The surface that the binder covered on its target, a DUF6771 family protein from Sphingomonadaceae, was largely helical, with hydrophobic side chains set among charged and polar ones. No experiment stood behind this account: the structures were modelled, and every verdict on binding came from computed interface scores.

Target sequence: MTSLMISTILAVIERSPQWVRHDLGSRETAIRARAEETLAAMIAAAVQDERDAPSTMQQLTPPLPRPSR

Starting antibody Fv: VH: QVQLQQSGPRLVRPSQTLSLTCAISGDSISKTLIYWSWIRQSPSRGLEWLGRTFLTSRWHNDYAVSVKSRITVNPDTSRNQFTLQLNSVTPEDTALYYCARRLVLTLGDDTSDLYYWGQGTLVTVSS VL: QSALTQPASVSGSPGQSITISCTGTSSNIGGGGFVNWYQQHPDKAPKVLLYEVTKRLSGVSSRFSGSKSGNTASLTISGLQAEDQADYHCSSRGSGNATVFGGGTKLTVL

The predicted pose of the binder on its target:
Amino acid sequence: MTSLMISTILAVIERSPQWVRHDLGSRETAIRARAEETLAAMIAAAVQDERDAPSTMQQLTPPLPRPSR
Amino acid sequence: QVQLQQSGPRLVRPSQTLSLTCAISGDSISKTLIYWSWIRQSPSRGLEWLGRTFLTSRWHNDYAVSVKSRITVNPDTSRNQFTLQLNSVTPEDTALYYCARRLVLTLGDDTSDLYYWGQGTLVTVSS
Amino acid sequence: QSALTQPASVSGSPGQSITISCTGTSSNIGGGGFVNWYQQHPDKAPKVLLYEVTKRLSGVSSRFSGSKSGNTASLTISGLQAEDQADYHCSSRGSGNATVFGGGTKLTVL
């Protein structure tokens, strides 16, 4: 889980739009916040897609609630 | 497949507002991380990007400096469409207008779903 | 004035290779800005050929290739064919996260 998640996040960062990369360093708070929000959304979507991957590689999301103790 | 269907008036008088609609089928305006954009084309100016809207945790807009004071691009989630409004038009706004869809991010090798364009709407601004 | 400069026209014979240039500034192409290339046949919407300078969309022939050096991006079409006759446009990042286009290049296949 940790290794796959790191790989997924790294891929998102490597593929980020140029404006996101540029604006993460902006002195203007509103411009920086848009870039931060966009990057966070991209990471969240990529992590969710990993969990919902198509059937050629069995569904990775948990099928059932975890048994409690 | 994704299709973008444009509609709107073909003739607009100077000083009025140009309004165009881009209806989406095969996709949802409510998906995050999709640029929903307007581009226009004229013989004198070539292709000109006008602006876009896109969703993260909230809606964002980006507009070309040349039209920023006059333009609005809005999503319409109830009708699965997005619109262009360009205020105070002049004959220089006469152009072929396109809507377009582009994924903000692609991680896979299949890019068949990355870009879609509408068919274009020729809008003439004259009295 | 287009933000990116392209030659107005280029011509070549079938089987030849041609290159179309797209020149910007250090604030766009030269500053690491990505470049897209579009093909547009008469009376049709532009079609994206390349994105992120060198990447071909699925289904685009390997005869189309892209490169960038300094402030200039280039589209090369090898093995020129009659159906390659079209207008070609480039785009890159502009100020304020805008997109800017070149003025377009008409390719004539002789």
């Amino acid at each position: 889980m940790t290794s796959l998640m790191i790989s997924t996040i790294l891929a998102v960062i490597e593929r980020s739009p140029q404006w996101v990369r540029h604006d993460l360093g902006s002195r203007e708070t509103a411009i920086r916040a848009r870039a931060e929000e966009t990057l966070a959304a991209m990471i969240a979507a990529a992590v969710q897609d990993e969990r919902d991957a198509p059937s050629t590689m069995q569904q990775l999301t948990p099928p059932l609630p975890r048994p409690s103790r | 497949q994704v299709q973008l269907q444009q509609s709107g008036p073909r003739l607009v008088r100077p000083s009025q507002t140009l309004s165009l609609t881009c209806a989406i089928s095969g996709d949802s305006i409510s998906k995050t991380l999709i640029y929903w954009s307007w581009i226009r084309q004229s013989p004198s100016r070539g292709l000109e990007w006008l602006g876009r809207t896109f969703l993260t945790s909230r809606w964002h807009n980006d507009y070309a400096v040349s039209v920023k004071s006059r333009i609005t691009v809005n999503p319409d989630t109830s009708r699965n469409q997005f619109t262009l409004q360009l205020n105070s038009v002049t004959p220089e706004d006469t152009a072929l207008y396109y809507c377009a869809r582009r994924l903000v991010l692609t991680l896979g090798d299949d890019t068949s779903d990355l870009y879609y364009w509408g068919q274009g709407t020729l809008v003439t601004v004259s009295s | 004035q287009s933000a990116l400069t392209q030659p107005a026209s280029v011509s070549g014979s079938p089987g030849q290779s041609i290159t179309i240039s797209c020149t910007g500034t250090s604030s766009n192409i030269g500053g690491g800005g990505f470049v897209n290339w579009y093909q547009q046949h008469p009376d049709k919407a532009p079609k994206v050929l390349l994105y992120e300078v060198t990447k071909r969309l699925s289904g685009v022939s390997s005869r189309f290739s892209g490169s960038k050096s300094g402030n200039t991006a280039s589209l090369t079409i090898s093995g020129l064919q009659a159906e390659d006759q079209a207008d070609y446009h480039c785009s890159s990042r502009g100020s304020g996260n805008a997109t800017v286009f070149g003025g377009g290049t008409k390719l004539t296949v002789l």

Numbering ran sequentially along each chain. Binder residues carried the label HC or LC, for heavy or light chain, and unlabelled residues belonged to the target. At the start, CDR-H3 lay against Val12 and Arg15, CDR-H2 faced Arg34 and Glu37, and the LC covered Gln18 and Trp19. Each round compared one mutation with the baseline, the best design up to then.

In round 1, phenylalanine in place of LC Asn97 ranked far better and became the baseline. In CDR-L3, the asparagine had rested on Trp19, whereas the ring lay against Ile31 and Arg34, probably suiting their aliphatic carbons. The binder also shifted, giving up HC contacts with Trp19 while HC Thr56 and HC Ser57 gained hydrogen bonds to Glu37.

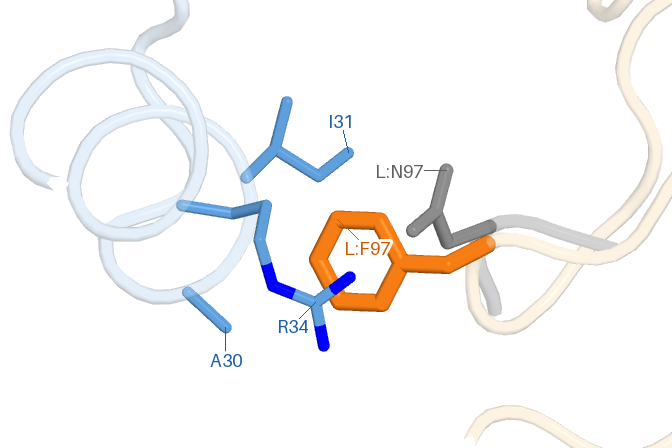
Phenylalanine (orange) in place of LC Asn97 (gray, from the old binder laid onto the new pose), with target Ala30, Ile31 and Arg34 in blue. In every panel, a dashed line is a polar contact in that particular model; some don't hold up in repeat predictions, and the text doesn't count them.

In round 2, phenylalanine in place of HC Val104 ranked about the same, and the baseline stood. This CDR-H3 valine had only grazed Pro17, Trp19 and Thr38. The ring pressed against the latter two, but contacts with Arg15 and His22 were lost elsewhere, perhaps cancelling the gain.

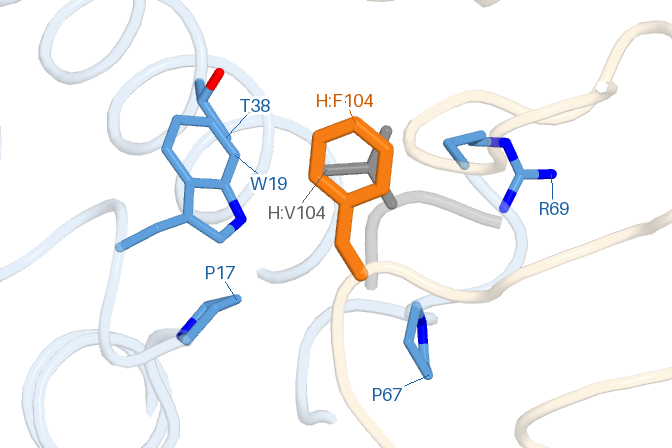
Phenylalanine in place of HC Val104, with target Pro17, Trp19 and Thr38.

Isoleucine in place of HC Asp109, in round 3, was far inferior by the score and was dropped. The CDR-H3 aspartate had formed a salt bridge with Arg15 and touched Leu64. Isoleucine found no lasting partner, and HC Leu107 came away from Arg15, suggesting that a bulky, branched side chain disturbed the loop.

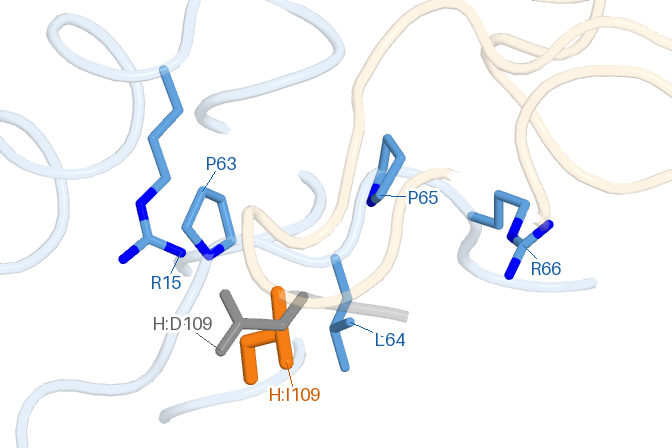
Isoleucine in place of HC Asp109, with target Arg15 and Leu64.

Round 4 put arginine in place of HC Val104, which was computed to be strongly unfavorable and was not kept. Arginine reached Thr38 more fully than valine had and hydrogen-bonded to it, but HC Thr56 lost its hold on Glu37 and Ala41. A long cationic side chain apparently fitted here only by displacing other contacts.

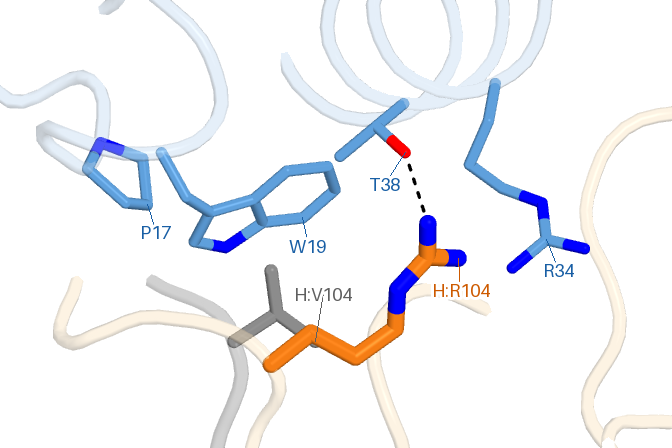
Arginine in place of HC Val104, with target Trp19, Arg34 and Thr38.

In round 5, lysine in place of HC Thr56 ranked far worse and was discarded. The CDR-H2 threonine had hydrogen-bonded to Glu37 and nestled against Ala41. Lysine made a salt bridge with Glu37 but brought its charge close to Arg34, while HC Ser57 and HC His60 lost their bonds to Glu37. Repulsion and disruption probably outweighed the new ion pair.

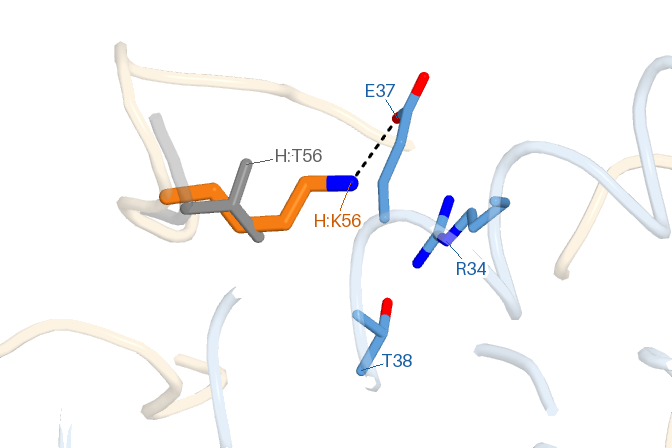
Lysine in place of HC Thr56, the old binder overlaid on the new pose, with target Arg34, Glu37 and Thr38.

Tyrosine in place of LC Glu52 was far inferior by the score in round 6, so glutamate stayed. From CDR-L2 it had leaned on Gln18 and hydrogen-bonded to that residue's backbone, whereas tyrosine merely brushed Pro17. The rigid phenol presumably could not present an acceptor where the carboxylate had.

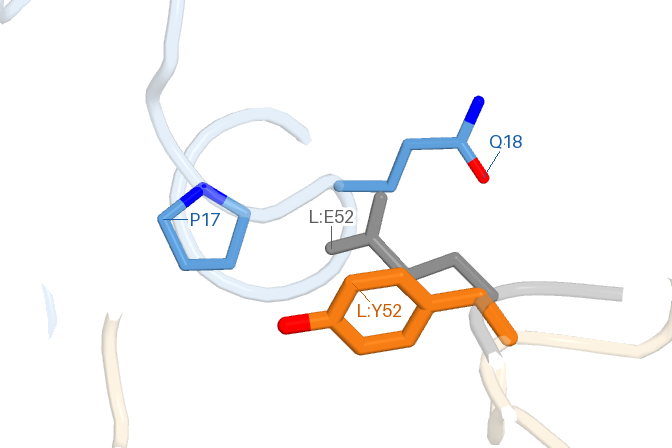
Tyrosine in place of LC Glu52, with target Pro17 and Gln18.

In round 7, alanine in place of HC Ser57 was computed to be roughly neutral and was not adopted. Removing this CDR-H2 hydroxyl reduced a hydrogen bond with Glu37 to a faint touch. That bond seemed worth little, as often happens when water competes for the same partners.

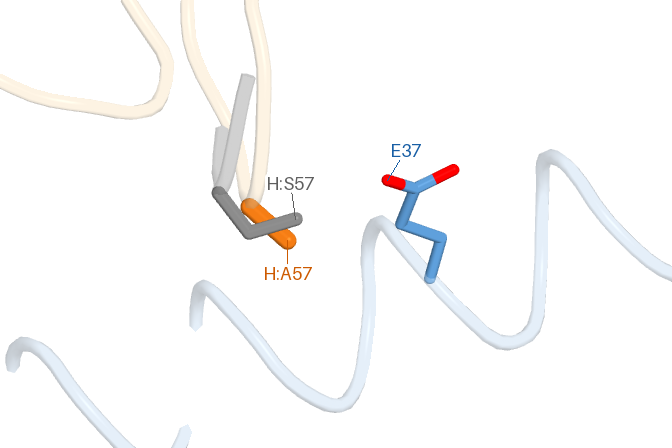
Alanine in place of HC Ser57, with target Glu37.

Serine in place of HC Gly108, in round 8, was superior by the score and was carried forward. Both residues bonded to Arg15 through the CDR-H3 backbone, so their own contacts did not explain the difference. HC Leu105 gained contact with Val12, possibly because the less flexible serine settled the loop.

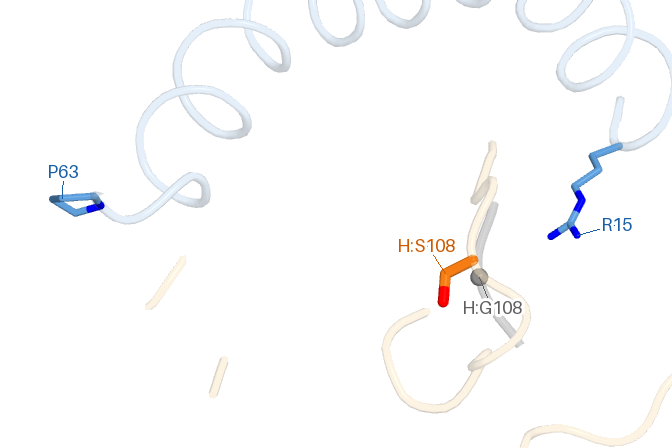
Serine in place of HC Gly108, with target Arg15 and Pro63.

Round 9 put tryptophan in place of HC Phe54, which was computed to be favorable and entered the baseline. In CDR-H2, phenylalanine had rested on Arg34 alone, while the indole spanned Trp19, Arg34 and Thr38. Its broader face appeared to more than repay the hydrogen bonds to Glu37 that HC Thr56 and HC His60 gave up.

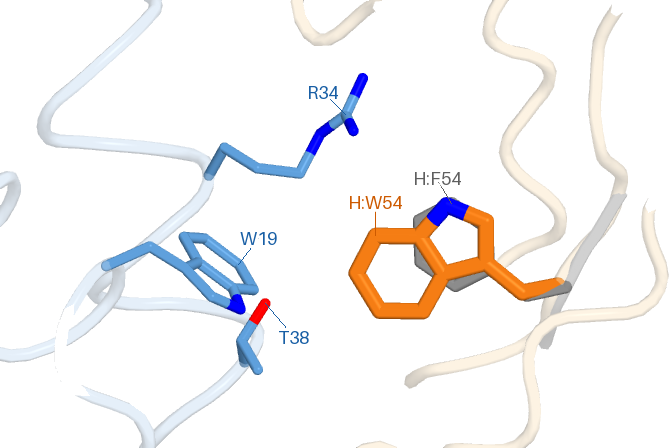
Tryptophan in place of HC Phe54, with target Trp19, Arg34 and Thr38.

In round 10, tyrosine in place of LC Phe97 ranked worse, and phenylalanine remained. The ring still met Arg34 but no longer lay against Ile31. The added hydroxyl was probably a poor match for that nonpolar patch.

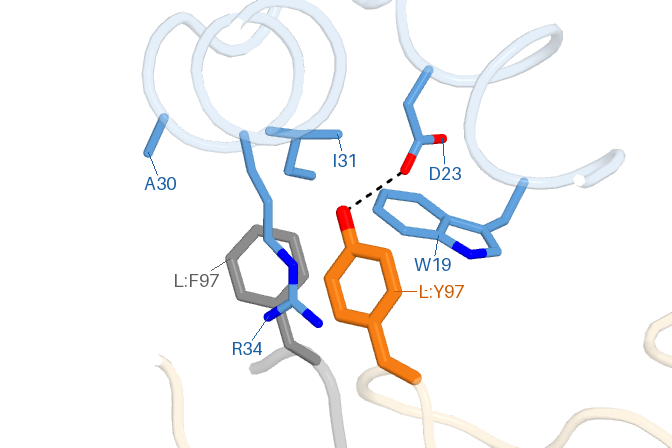
Tyrosine in place of LC Phe97, with target Trp19, Ile31 and Arg34.

Leucine in place of HC Trp54 was inferior by the score in round 11 and was set aside. Where the indole had bridged Trp19, Arg34 and Thr38, leucine scarcely reached Thr38. HC Thr56 regained its bond to Glu37, but this apparently could not replace broad aromatic packing.

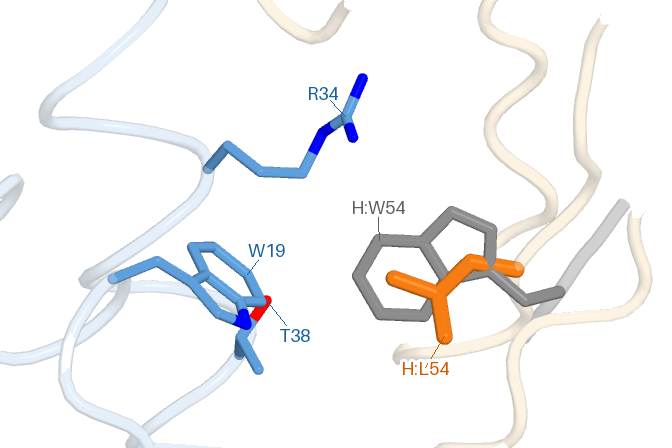
Leucine in place of HC Trp54, with target Trp19, Arg34 and Thr38.

In round 12, alanine in place of HC Thr56 was about level by the score, leaving the baseline unchanged. The residue's contact moved from Ala41 to Glu37. HC Ser57 gained hydrogen bonds to Glu37, while HC Arg58 lost its salt bridge there and HC Trp54 left Trp19 and Thr38. The loop seemed to have found a comparable arrangement.

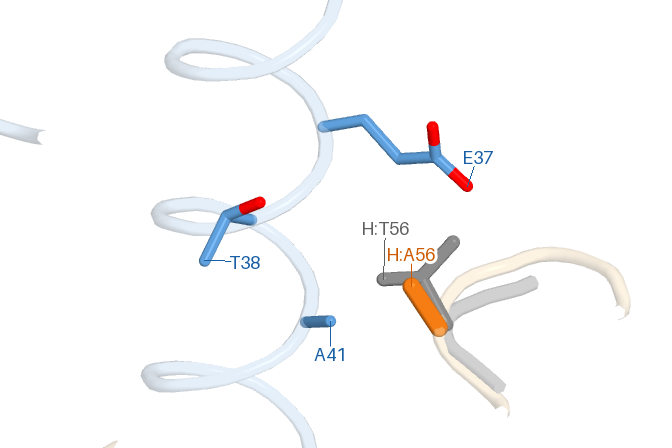
Alanine in place of HC Thr56, with target Glu37, Thr38 and Ala41.

Phenylalanine in place of LC Arg93, in round 13, was computed to be strongly unfavorable and was rejected. A CDR-L3 salt bridge with Asp23 gave way to ring contact with Trp19, and LC Glu52 lost its bond to the Gln18 backbone. The added packing was probably a poor trade for these polar links.

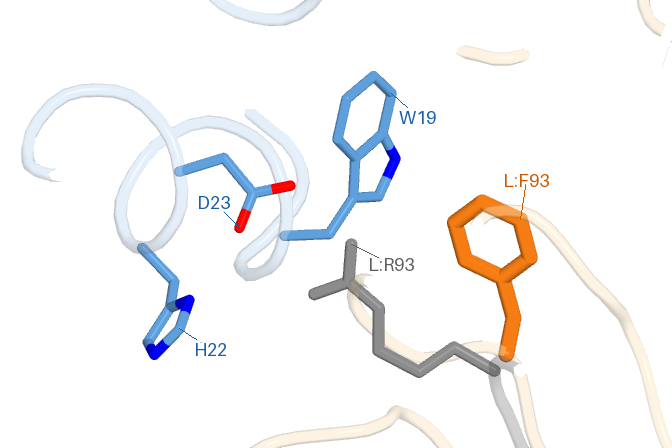
Phenylalanine in place of LC Arg93, with target Trp19, His22 and Asp23.

Round 14 put tryptophan in place of LC Phe34, which ranked about the same and was not retained. The CDR-L1 phenylalanine had sat against Gln18, whereas the larger ring only skimmed Gln18 and Trp19. A new backbone hydrogen bond from LC Gly31 to His22 may have offset the looser fit.

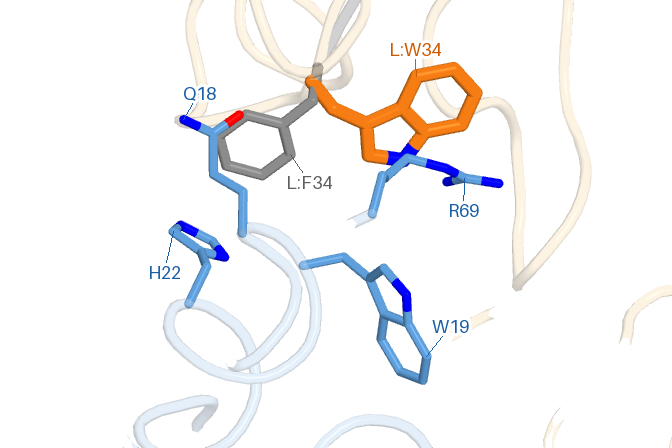
Tryptophan in place of LC Phe34, with target Gln18, Trp19 and His22.

In round 15, lysine in place of HC Tyr35 was computed to be roughly neutral, and tyrosine stayed. Either side chain made only glancing contact with Trp19, which suggested that this CDR-H1 position contributed little in the current pose.

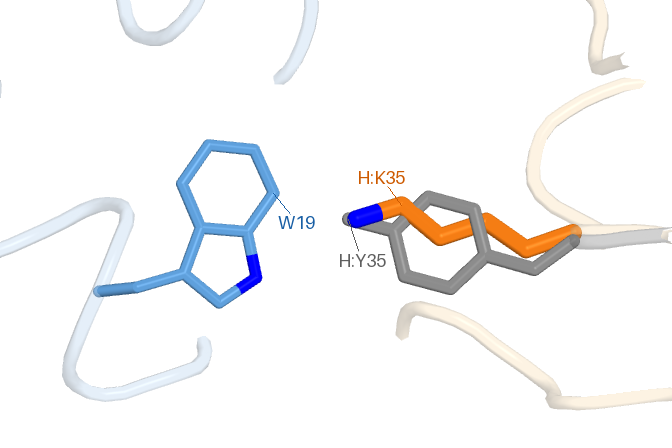
Lysine in place of HC Tyr35, with target Trp19.

Glycine in place of HC Asp109 was about even by the score in round 16, and the baseline held. The salt bridge with Arg15 vanished, and no stable contact replaced it. Since glycine and isoleucine both removed that bridge, the penalty in round 3 more likely came from isoleucine's shape or hydrophobicity than from the missing charge.

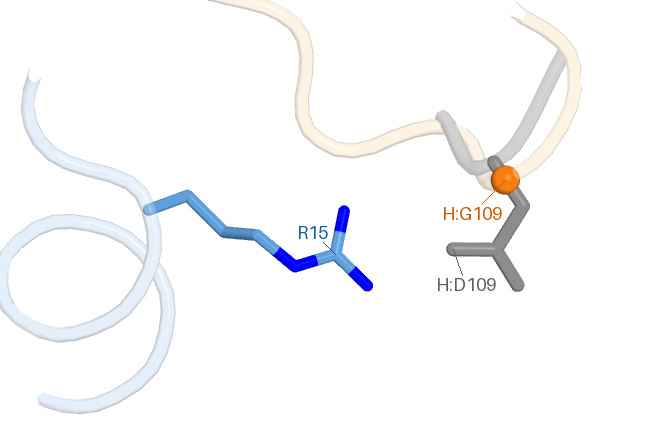
Glycine in place of HC Asp109, with target Arg15.

The best design overall was the baseline set in round 9, which combined phenylalanine in place of LC Asn97, serine in place of HC Gly108 and tryptophan in place of HC Phe54. It ranked far better than the start, and its interface was predicted with confidence.

Final Fv: VH: QVQLQQSGPRLVRPSQTLSLTCAISGDSISKTLIYWSWIRQSPSRGLEWLGRTWLTSRWHNDYAVSVKSRITVNPDTSRNQFTLQLNSVTPEDTALYYCARRLVLTLSDDTSDLYYWGQGTLVTVSS VL: QSALTQPASVSGSPGQSITISCTGTSSNIGGGGFVNWYQQHPDKAPKVLLYEVTKRLSGVSSRFSGSKSGNTASLTISGLQAEDQADYHCSSRGSGFATVFGGGTKLTVL

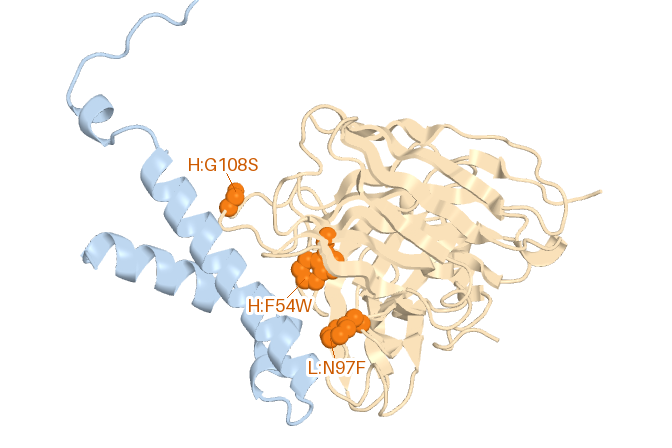
The whole final complex, with the target pale blue, the binder pale orange and the side chains that differed from the start as orange spheres.

Against this target, the predictions favored aromatic packing around Arg34: a nonpolar ring at LC position 97 that also reached Ile31, and a broad indole at HC position 54 extending to Trp19 and Thr38. They also favored polar partners, with LC Glu52 at the Gln18 backbone and LC Arg93 opposite Asp23, and serine over glycine at HC position 108. HC Leu33, HC Leu105 and HC Leu107 covered the hydrophobic surface around Val12 and Met42, while HC Arg58 and HC Asp62 paired with Glu37 and Arg34, though none of these was varied.

The predictions tolerated losing the HC Ser57 hydroxyl or the HC Asp109 charge, and gave no reward for larger side chains at HC position 104 or LC position 34. They disfavored long cationic residues at HC positions 56 and 104, branched hydrophobic bulk at HC position 109, leucine at HC position 54, a ring hydroxyl at LC position 97, and aromatic replacements for LC Glu52 and LC Arg93.